Mutating a helical minibinder against an MmcB-related protein

The starting design was a 73-residue helical minibinder, set against an exposed stretch of strands and loops on a DNA repair protein MmcB-related protein from Pseudomonadota. All the structures and binding outcomes described here were computed by a prediction model, and none was measured.

Target sequence: MDVIIELAPSRPETTLAVTRGAARLLVDLGYAPLAEVTLPNGRRADLMALGPKGDVLIVEVKSGLEDFRVDRKWGDYAPFCDAFYFAVAPSFPDGILPEDPGLLVADGFGGAVVREAPLTPLAPARRKALTLAFGRLAAWRAAGVNAERLSL

Starting binder sequence: GLTYKEVFEKYEKKMSKGTQKRIKKFLKKAKKLMKEKGITDEEKILEYMAKQDPDDAAQYFMLKAAKKQAEKQ

The predicted pose of the binder on its target:
């Protein structure tokens, strides 16, 4: 067998690894995560996770320096979660991201919460609607049905 | 400032189980290497380990990120 020289991960490969590690972290913390969740406003969350007490997290993965621009895109997720986190690789530069959201650090094998997100509780009616839609999406994906038709 | 052992203890319950195990192994390896080389500067040993093994680099940078956050508040 020839020696295979493994190339450094590209930005998409790093995003995939951080997403996997963040999801594993969320599971170990008691959350049920879904990836690539389309929200009612049309935005697609990298991860959305439902906790055992009904709390809802959204996680946005930032994988490269080209993602360092200050923008208000993460504010579009606030109506759909109790807490918002960025997730980054261990090597991600300090001082790039806003400090108000929570922060996860993750690689392909797992991660850690290094900054807790402030809580902005969902209104009860919104929580009920999001929880129901989350459960329906999870069920369709588990059944192998065309989950792309469903959004929250 | 906090030591890396203190940072790990503070953040352990906020880590995935796999990360807990990897960081424990990383810190244990560092302690052994410090004893073998007669070096007391933990940061120097951790930097050395991170340069030798990408897996050790990931653990080192993860602990550094946590340490920086802990020292802010």

The binder held on in two places. The loop after its first helix ran along a target strand, with Lys14 and Ser16 pairing backbone to backbone with target Val113 and Gly111, and Met15 resting on Ala112. On either side of this loop, binder Tyr11 lay against target Val114, while Lys17, Thr19 and Arg22 of the second helix met Asp28, Gly111 and Phe109, respectively. The fourth helix supplied the other hold. Its Phe61 and Met62 covered the nonpolar patch around target Pro90, Gln69 reached Val114 and Arg115, and Lys68 and Lys72 formed salt bridges with Asp94 and Glu99.

With Arg22→Gln + Ala58→Phe, the binder was predicted to bind far worse than the starting design. Arg22 had leaned on target Phe109, and Ala58, in the fourth helix, had just grazed Pro90 and Asp107. The mutant had no reliable placement on the target. Shortening the arginine may have removed support, or the phenyl ring may have been too bulky, but the two effects could not be separated. The starting design remained the running best.

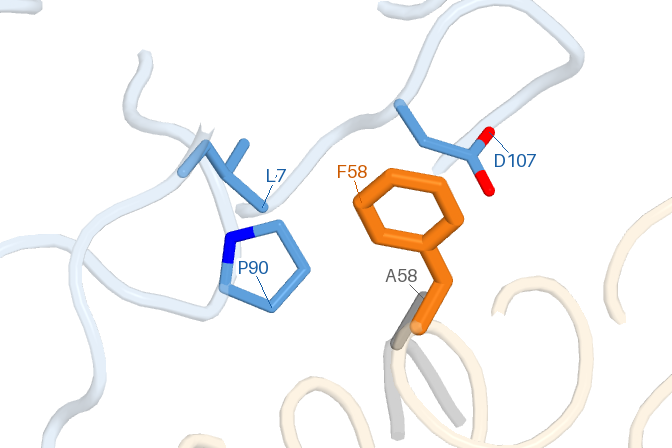
Ala58→Phe near target Leu7, Pro90 and Asp107, with the old side chain gray, the new one orange and target residues blue, as in all the close-ups. Throughout, dashed lines are the polar contacts of just the one model drawn; some don't hold up in repeat predictions, and the text doesn't count them.

A quick pass on Ala66→Asp suggested that it hurt binding badly. The alanine, on the fourth helix, had lightly touched target Val114, and with aspartate the model found no convincing docking arrangement. A carboxylate against valine would probably shed water without gaining a polar partner.

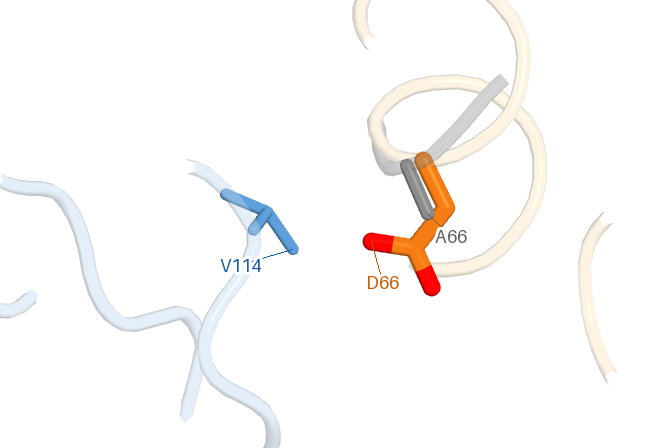
Ala66→Asp beside target Val114, with the mutant laid onto the earlier design's pose.

The Lys17→Ser + Gln69→Met mutant's affinity was estimated to be close to that of the running best. Ser17 kept the backbone hydrogen bond to target Asp28 and replaced lysine's packing with a side-chain hydrogen bond. Met69 gave up glutamine's hydrogen bond to Arg115 but still lay against Val114 and Arg115, and also reached Leu103. These exchanges may have balanced out, and neither mutation was kept.

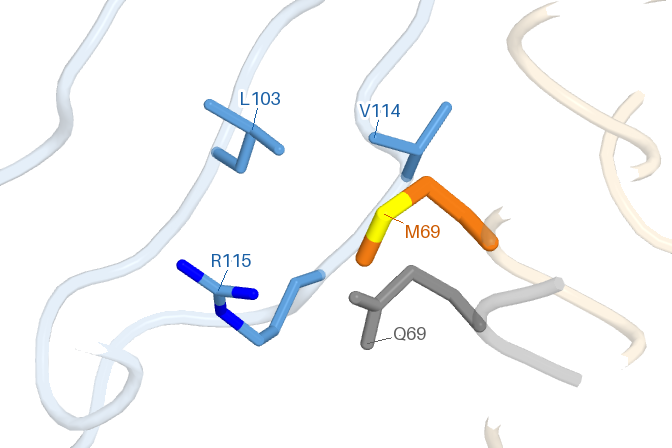
Gln69→Met with target Leu103, Val114 and Arg115.

Next came Glu6→Lys, which gave a binder predicted to be tighter than the running best. Neither side chain at this first-helix position made lasting contact with the target. Elsewhere, binder Tyr11 and Arg22 gained hydrogen bonds to the backbones of Val114 and Phe109, and Ala65 replaced Phe61 against Pro90. The charge reversal may have suited the acidic residues around the site or shifted the binder's own helices, though the contacts did not establish a cause. This became the running best.

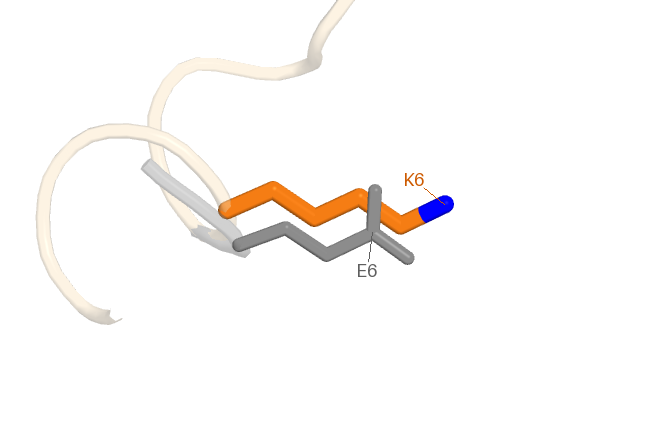
Glu6→Lys, with no target residue close enough to be drawn.

When Gly18→Ser was made on that background, predicted binding worsened. The glycine, early in the second helix, had only brushed target Asp28. Serine hydrogen-bonded to the Phe109 backbone, but binder Arg22 lost its own bond to that backbone, and Met62 and Ala65 came off Pro90. The new bond apparently did not pay for the rearrangement.

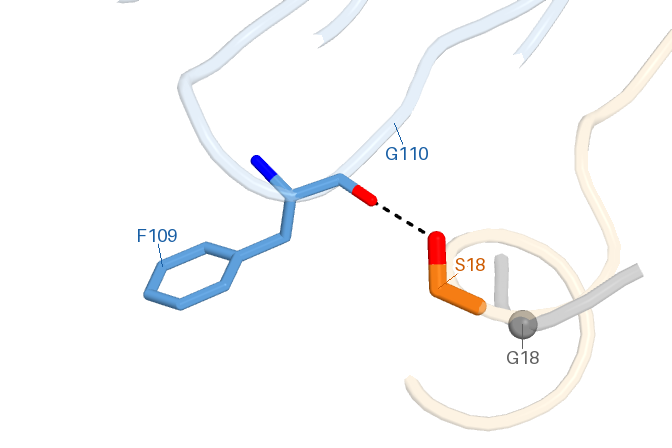
Gly18→Ser next to target Phe109 and Gly110.

A look at Gly18→Ala suggested that it hurt binding too. The methyl group barely reached target Phe109, and again the binder lost the Arg22 hydrogen bond and the contact between Ala65 and Pro90. On this background, even a small side chain at position 18 seemed to nudge the binder out of place.

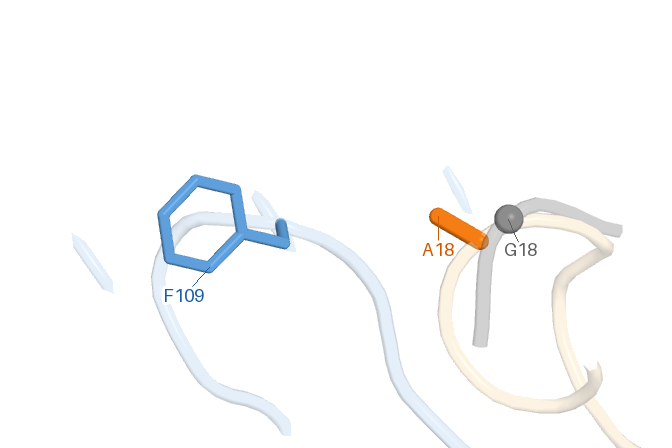
Gly18→Ala next to target Phe109.

The Ala65→Val mutant's affinity was estimated to be far lower than that of the running best. Alanine had fitted from the fourth helix against both target Pro90 and Val105, whereas valine kept only Val105. Binder Gln69 also left Leu103, and Lys68 took over from Lys72 in pairing with Asp94. Valine branches right beside the backbone, which is unfavorable in a helix and may have been awkward at such close range.

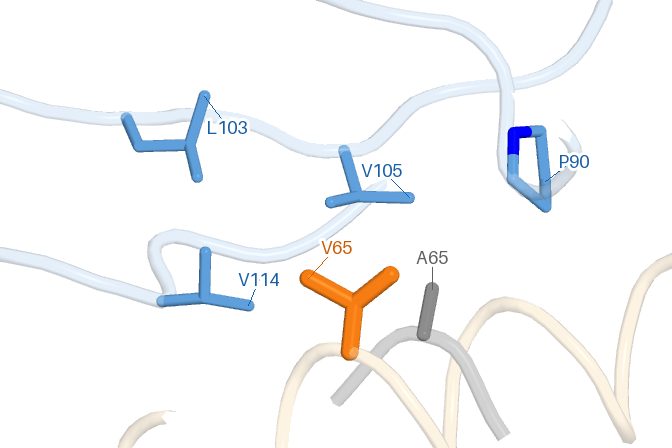
Ala65→Val among target Pro90, Leu103, Val105 and Val114.

For Ser16→Leu + Lys72→Arg, the prediction was a much looser binder than the running best. Ser16 had nestled against target Leu25 and Asp28 and bonded to Gly111 through both backbone and side chain, while Lys72 had bridged Asp94 and Glu99. The mutant could not be docked with any certainty. Leucine has no hydroxyl and needs more room, making it the likelier cause, but the arginine could have contributed.

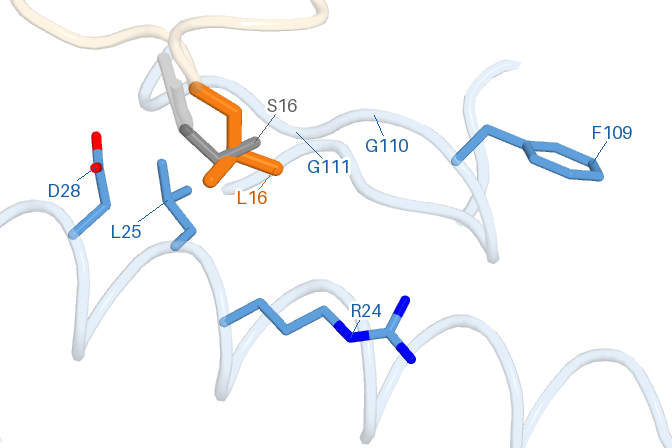
Ser16→Leu with target Arg24, Leu25, Asp28, Phe109, Gly110 and Gly111.

With Gly18→Ser + Ala66→Leu, the binder was predicted to bind better. Ser18 again bonded to the backbone of target Phe109, and the backbone-directed hydrogen bonds from binder Tyr11 and Arg22 were lost. Leu66 lightly touched both Ala112 and Val114, where alanine had reached only Val114. Since the serine alone had been unfavorable on the same background, the leucine evidently made the difference, perhaps by covering more of the nonpolar strand. It was not tested without the serine, and both were carried into the new running best.

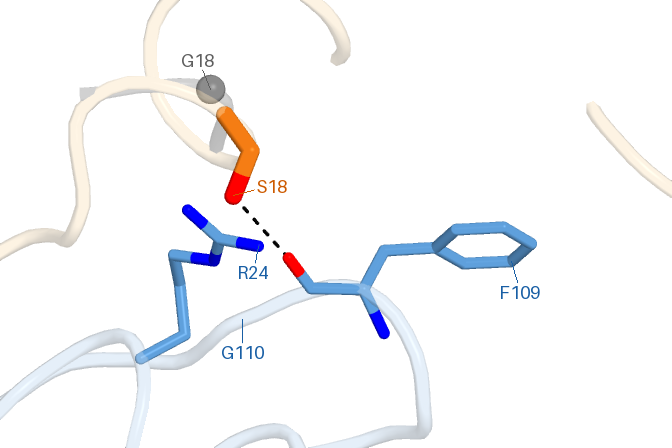
Gly18→Ser with target Arg24, Phe109 and Gly110.

A quick pass on Met15→Asn pointed to a large loss of binding. Methionine had rested on target Ala112 from the binder's loop. Asparagine only skimmed Leu25, Gly111 and Ala112, and neighboring Ser16 lost contact with Arg24. A short polar amide was probably a poor cover for the nonpolar surface beside the backbone pairing.

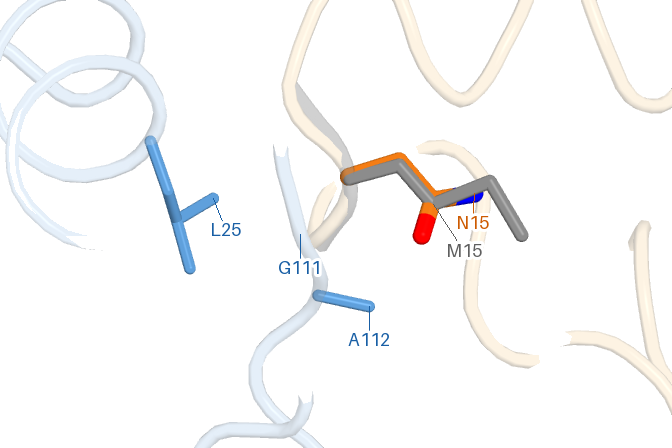
Met15→Asn near target Leu25, Gly111 and Ala112.

The affinity of Leu66→Tyr + Lys72→Arg was estimated to be far below that of the running best. Tyrosine itself made fuller contact, lying across target Ala112, Val113 and Val114 and bonding to the Val113 backbone. However, binder Tyr11 came off Val114 and Lys14 lost its packing on Val113, as though the ring had crowded them out. Arg72 only grazed Glu99, where the lysine had most recently sat near the like charge of Arg115. Either mutation could have contributed to the loss.

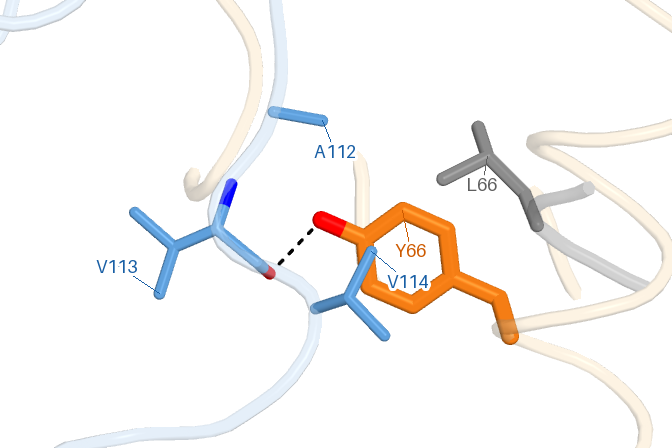
Leu66→Tyr with target Ala112, Val113 and Val114.

Tyr11→His gave a binder modelled as about as tight as the running best. Tyrosine had lain against target Val114 from the first helix, whereas histidine just reached Val113. Binder Leu66 settled more firmly onto Val114, which may have compensated. The mutation was not kept.

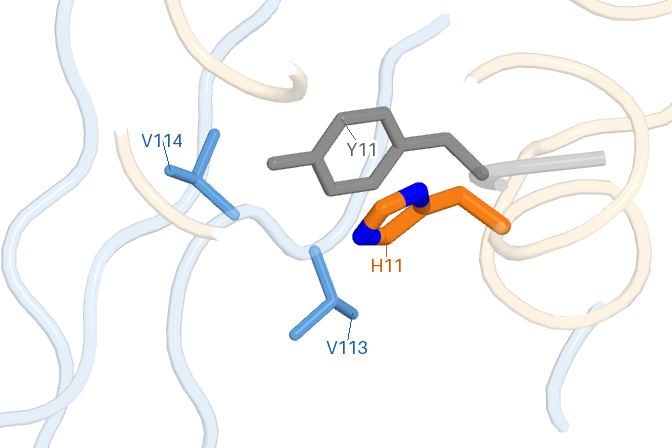
Tyr11→His beside target Val113 and Val114.

When Ala58→Pro + Gln73→His was made, the binder was expected to bind about equally well. Proline grazed target Asp107 as alanine had, and was probably tolerated because it fell near the start of the fourth helix. At the binder's C-terminus, histidine lost the hydrogen bond that Gln73 had been making to the Val114 backbone, suggesting that this bond mattered little. The running best was unchanged.

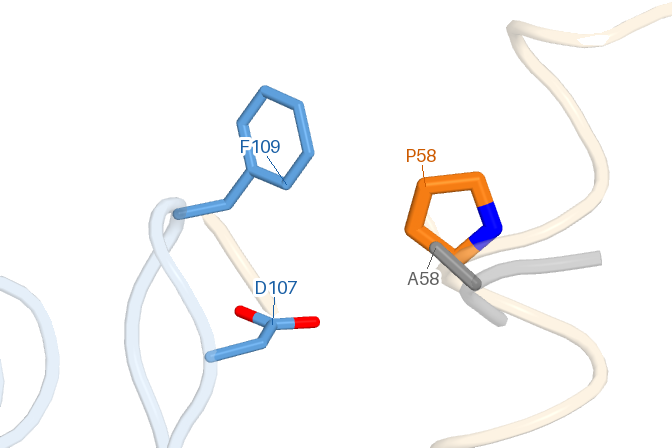
Ala58→Pro near target Asp107 and Phe109.

On a quick pass, Tyr11→Phe appeared binding-neutral in the model. Phenylalanine lay on target Val114 just as tyrosine had, so the hydroxyl seemed dispensable on this background. Tyrosine stayed.

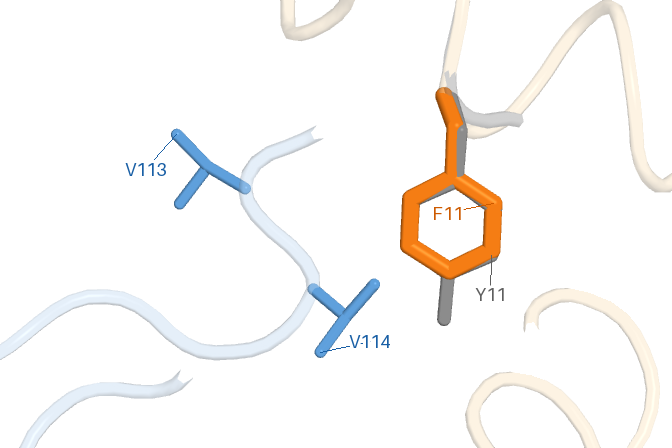
Tyr11→Phe beside target Val113 and Val114.

The Gln59→Met mutant's affinity was estimated to be higher than that of the running best. Glutamine, on the fourth helix, had made no persistent target contact, and methionine only brushed Asp107. Around it, binder Arg22 gained a salt bridge to Asp107, Thr19 closed onto Gly111 and Ser16 shifted from Arg24 to Asp28, while Tyr11 and Ala65 loosened their contacts. Methionine may have acted indirectly, by helping to seat the second helix against the target. It was carried forward.

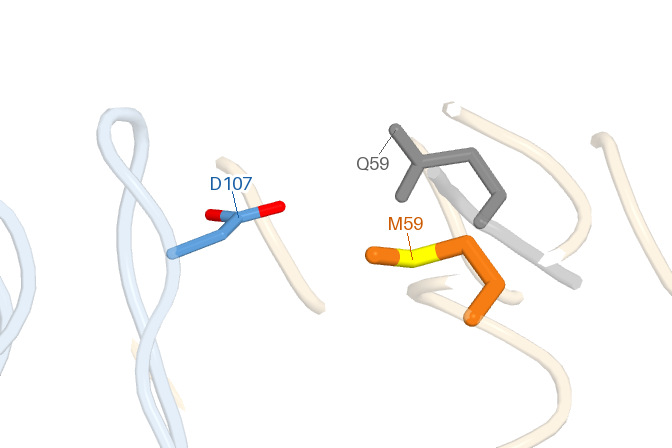
Gln59→Met near target Asp107.

Tyr11→Ile then produced a binder predicted to be looser than the new running best. By this point tyrosine only lightly touched target Val113 and Val114, and isoleucine kept just the Val113 contact. That hardly explains the decline, since histidine had done much the same without penalty on the previous background. A flat ring may simply fit better here within the binder's own fold.

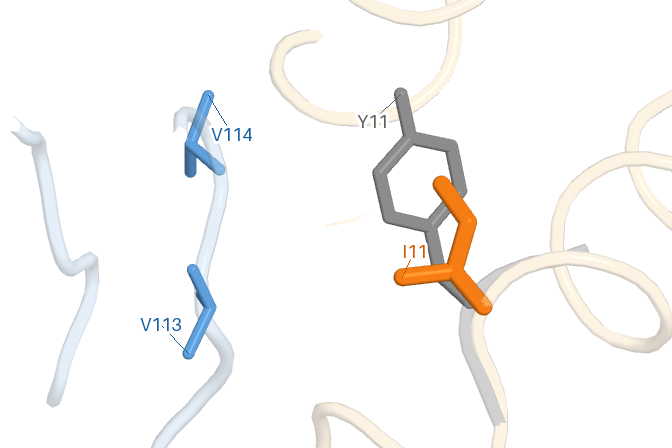
Tyr11→Ile beside target Val113 and Val114.

With Ala65→Lys, predicted binding was about the same. Alanine now barely reached target Val114. Lysine stretched along Val88, Pro90 and Val105, hydrogen-bonded to the Phe92 backbone and formed a salt bridge with Asp94. The cost of ordering and partly burying a long, charged side chain may have cancelled these gains, and alanine was retained. The result also suggested that valine's earlier problem had been shape more than size.

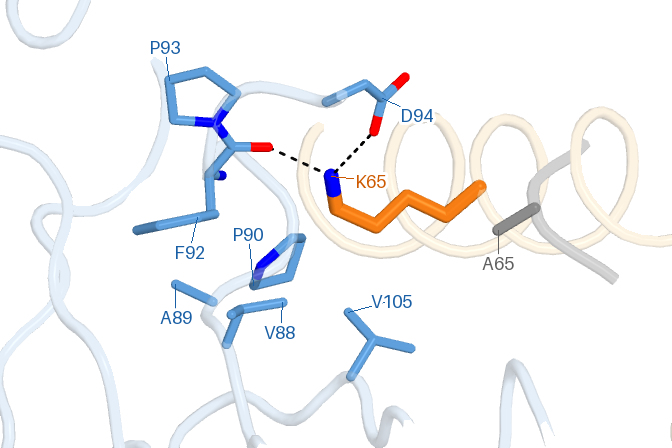
Ala65→Lys with target Val88, Ala89, Pro90, Phe92, Pro93, Asp94 and Val105.

A quick pass on Leu66→Asp predicted severe harm to binding. Leucine had by then been well seated on target Ala112 and Val114, and with aspartate no dependable complex emerged. As with the earlier replacement of alanine, this nonpolar spot seemed unable to accommodate a negative charge.

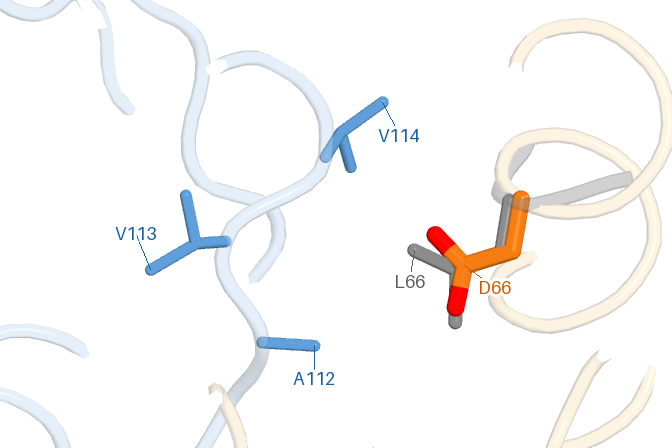
Leu66→Asp near target Ala112, Val113 and Val114, with the mutant laid onto the earlier design's pose.

The best design overall carried Glu6→Lys + Gly18→Ser + Gln59→Met + Ala66→Leu. It was predicted to bind far better than the starting design, and its interface was modelled with confidence.

Final binder sequence: GLTYKKVFEKYEKKMSKSTQKRIKKFLKKAKKLMKEKGITDEEKILEYMAKQDPDDAAMYFMLKALKKQAEKQ

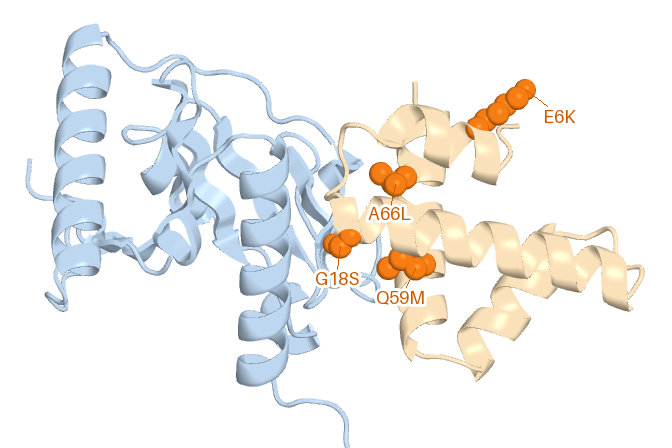
The whole final complex, with the target pale blue, the binder pale orange and the side chains that differ from the start shown as orange spheres.

For this target, the predictions favored a binder loop paired with the strand backbone at Gly111 and Val113, supported by a helix covering the adjacent nonpolar surface. In the loop, that meant a hydrophobic methionine at binder position 15 over target Ala112 and, less certainly, a small hydrogen-bonding serine at 16. On the helix, Phe61 and Met62 covered the Pro90 patch, although neither was varied, and leucine at 66 suited Ala112 and Val114. Around the edge, binder Lys14, Arg22, Lys68 and Lys72 met target Glu116, Asp107, Asp94 and Glu99, respectively. Lysine at 6 and methionine at 59 were favored despite little or no direct contact, and serine at 18 only alongside Leu66. Position 11 accepted each aromatic ring tried, and position 65 took alanine or lysine.

The predictions argued most clearly against aspartate at binder position 66, asparagine at 15 and valine at 65, and less strongly against isoleucine at 11. Phenylalanine at 58, glutamine at 22, leucine at 16, tyrosine at 66 and arginine at 72 also warrant caution, though each was tried only with a second mutation. In the models, an added contact was no guarantee of a gain, particularly when neighboring residues lost their hold on the target.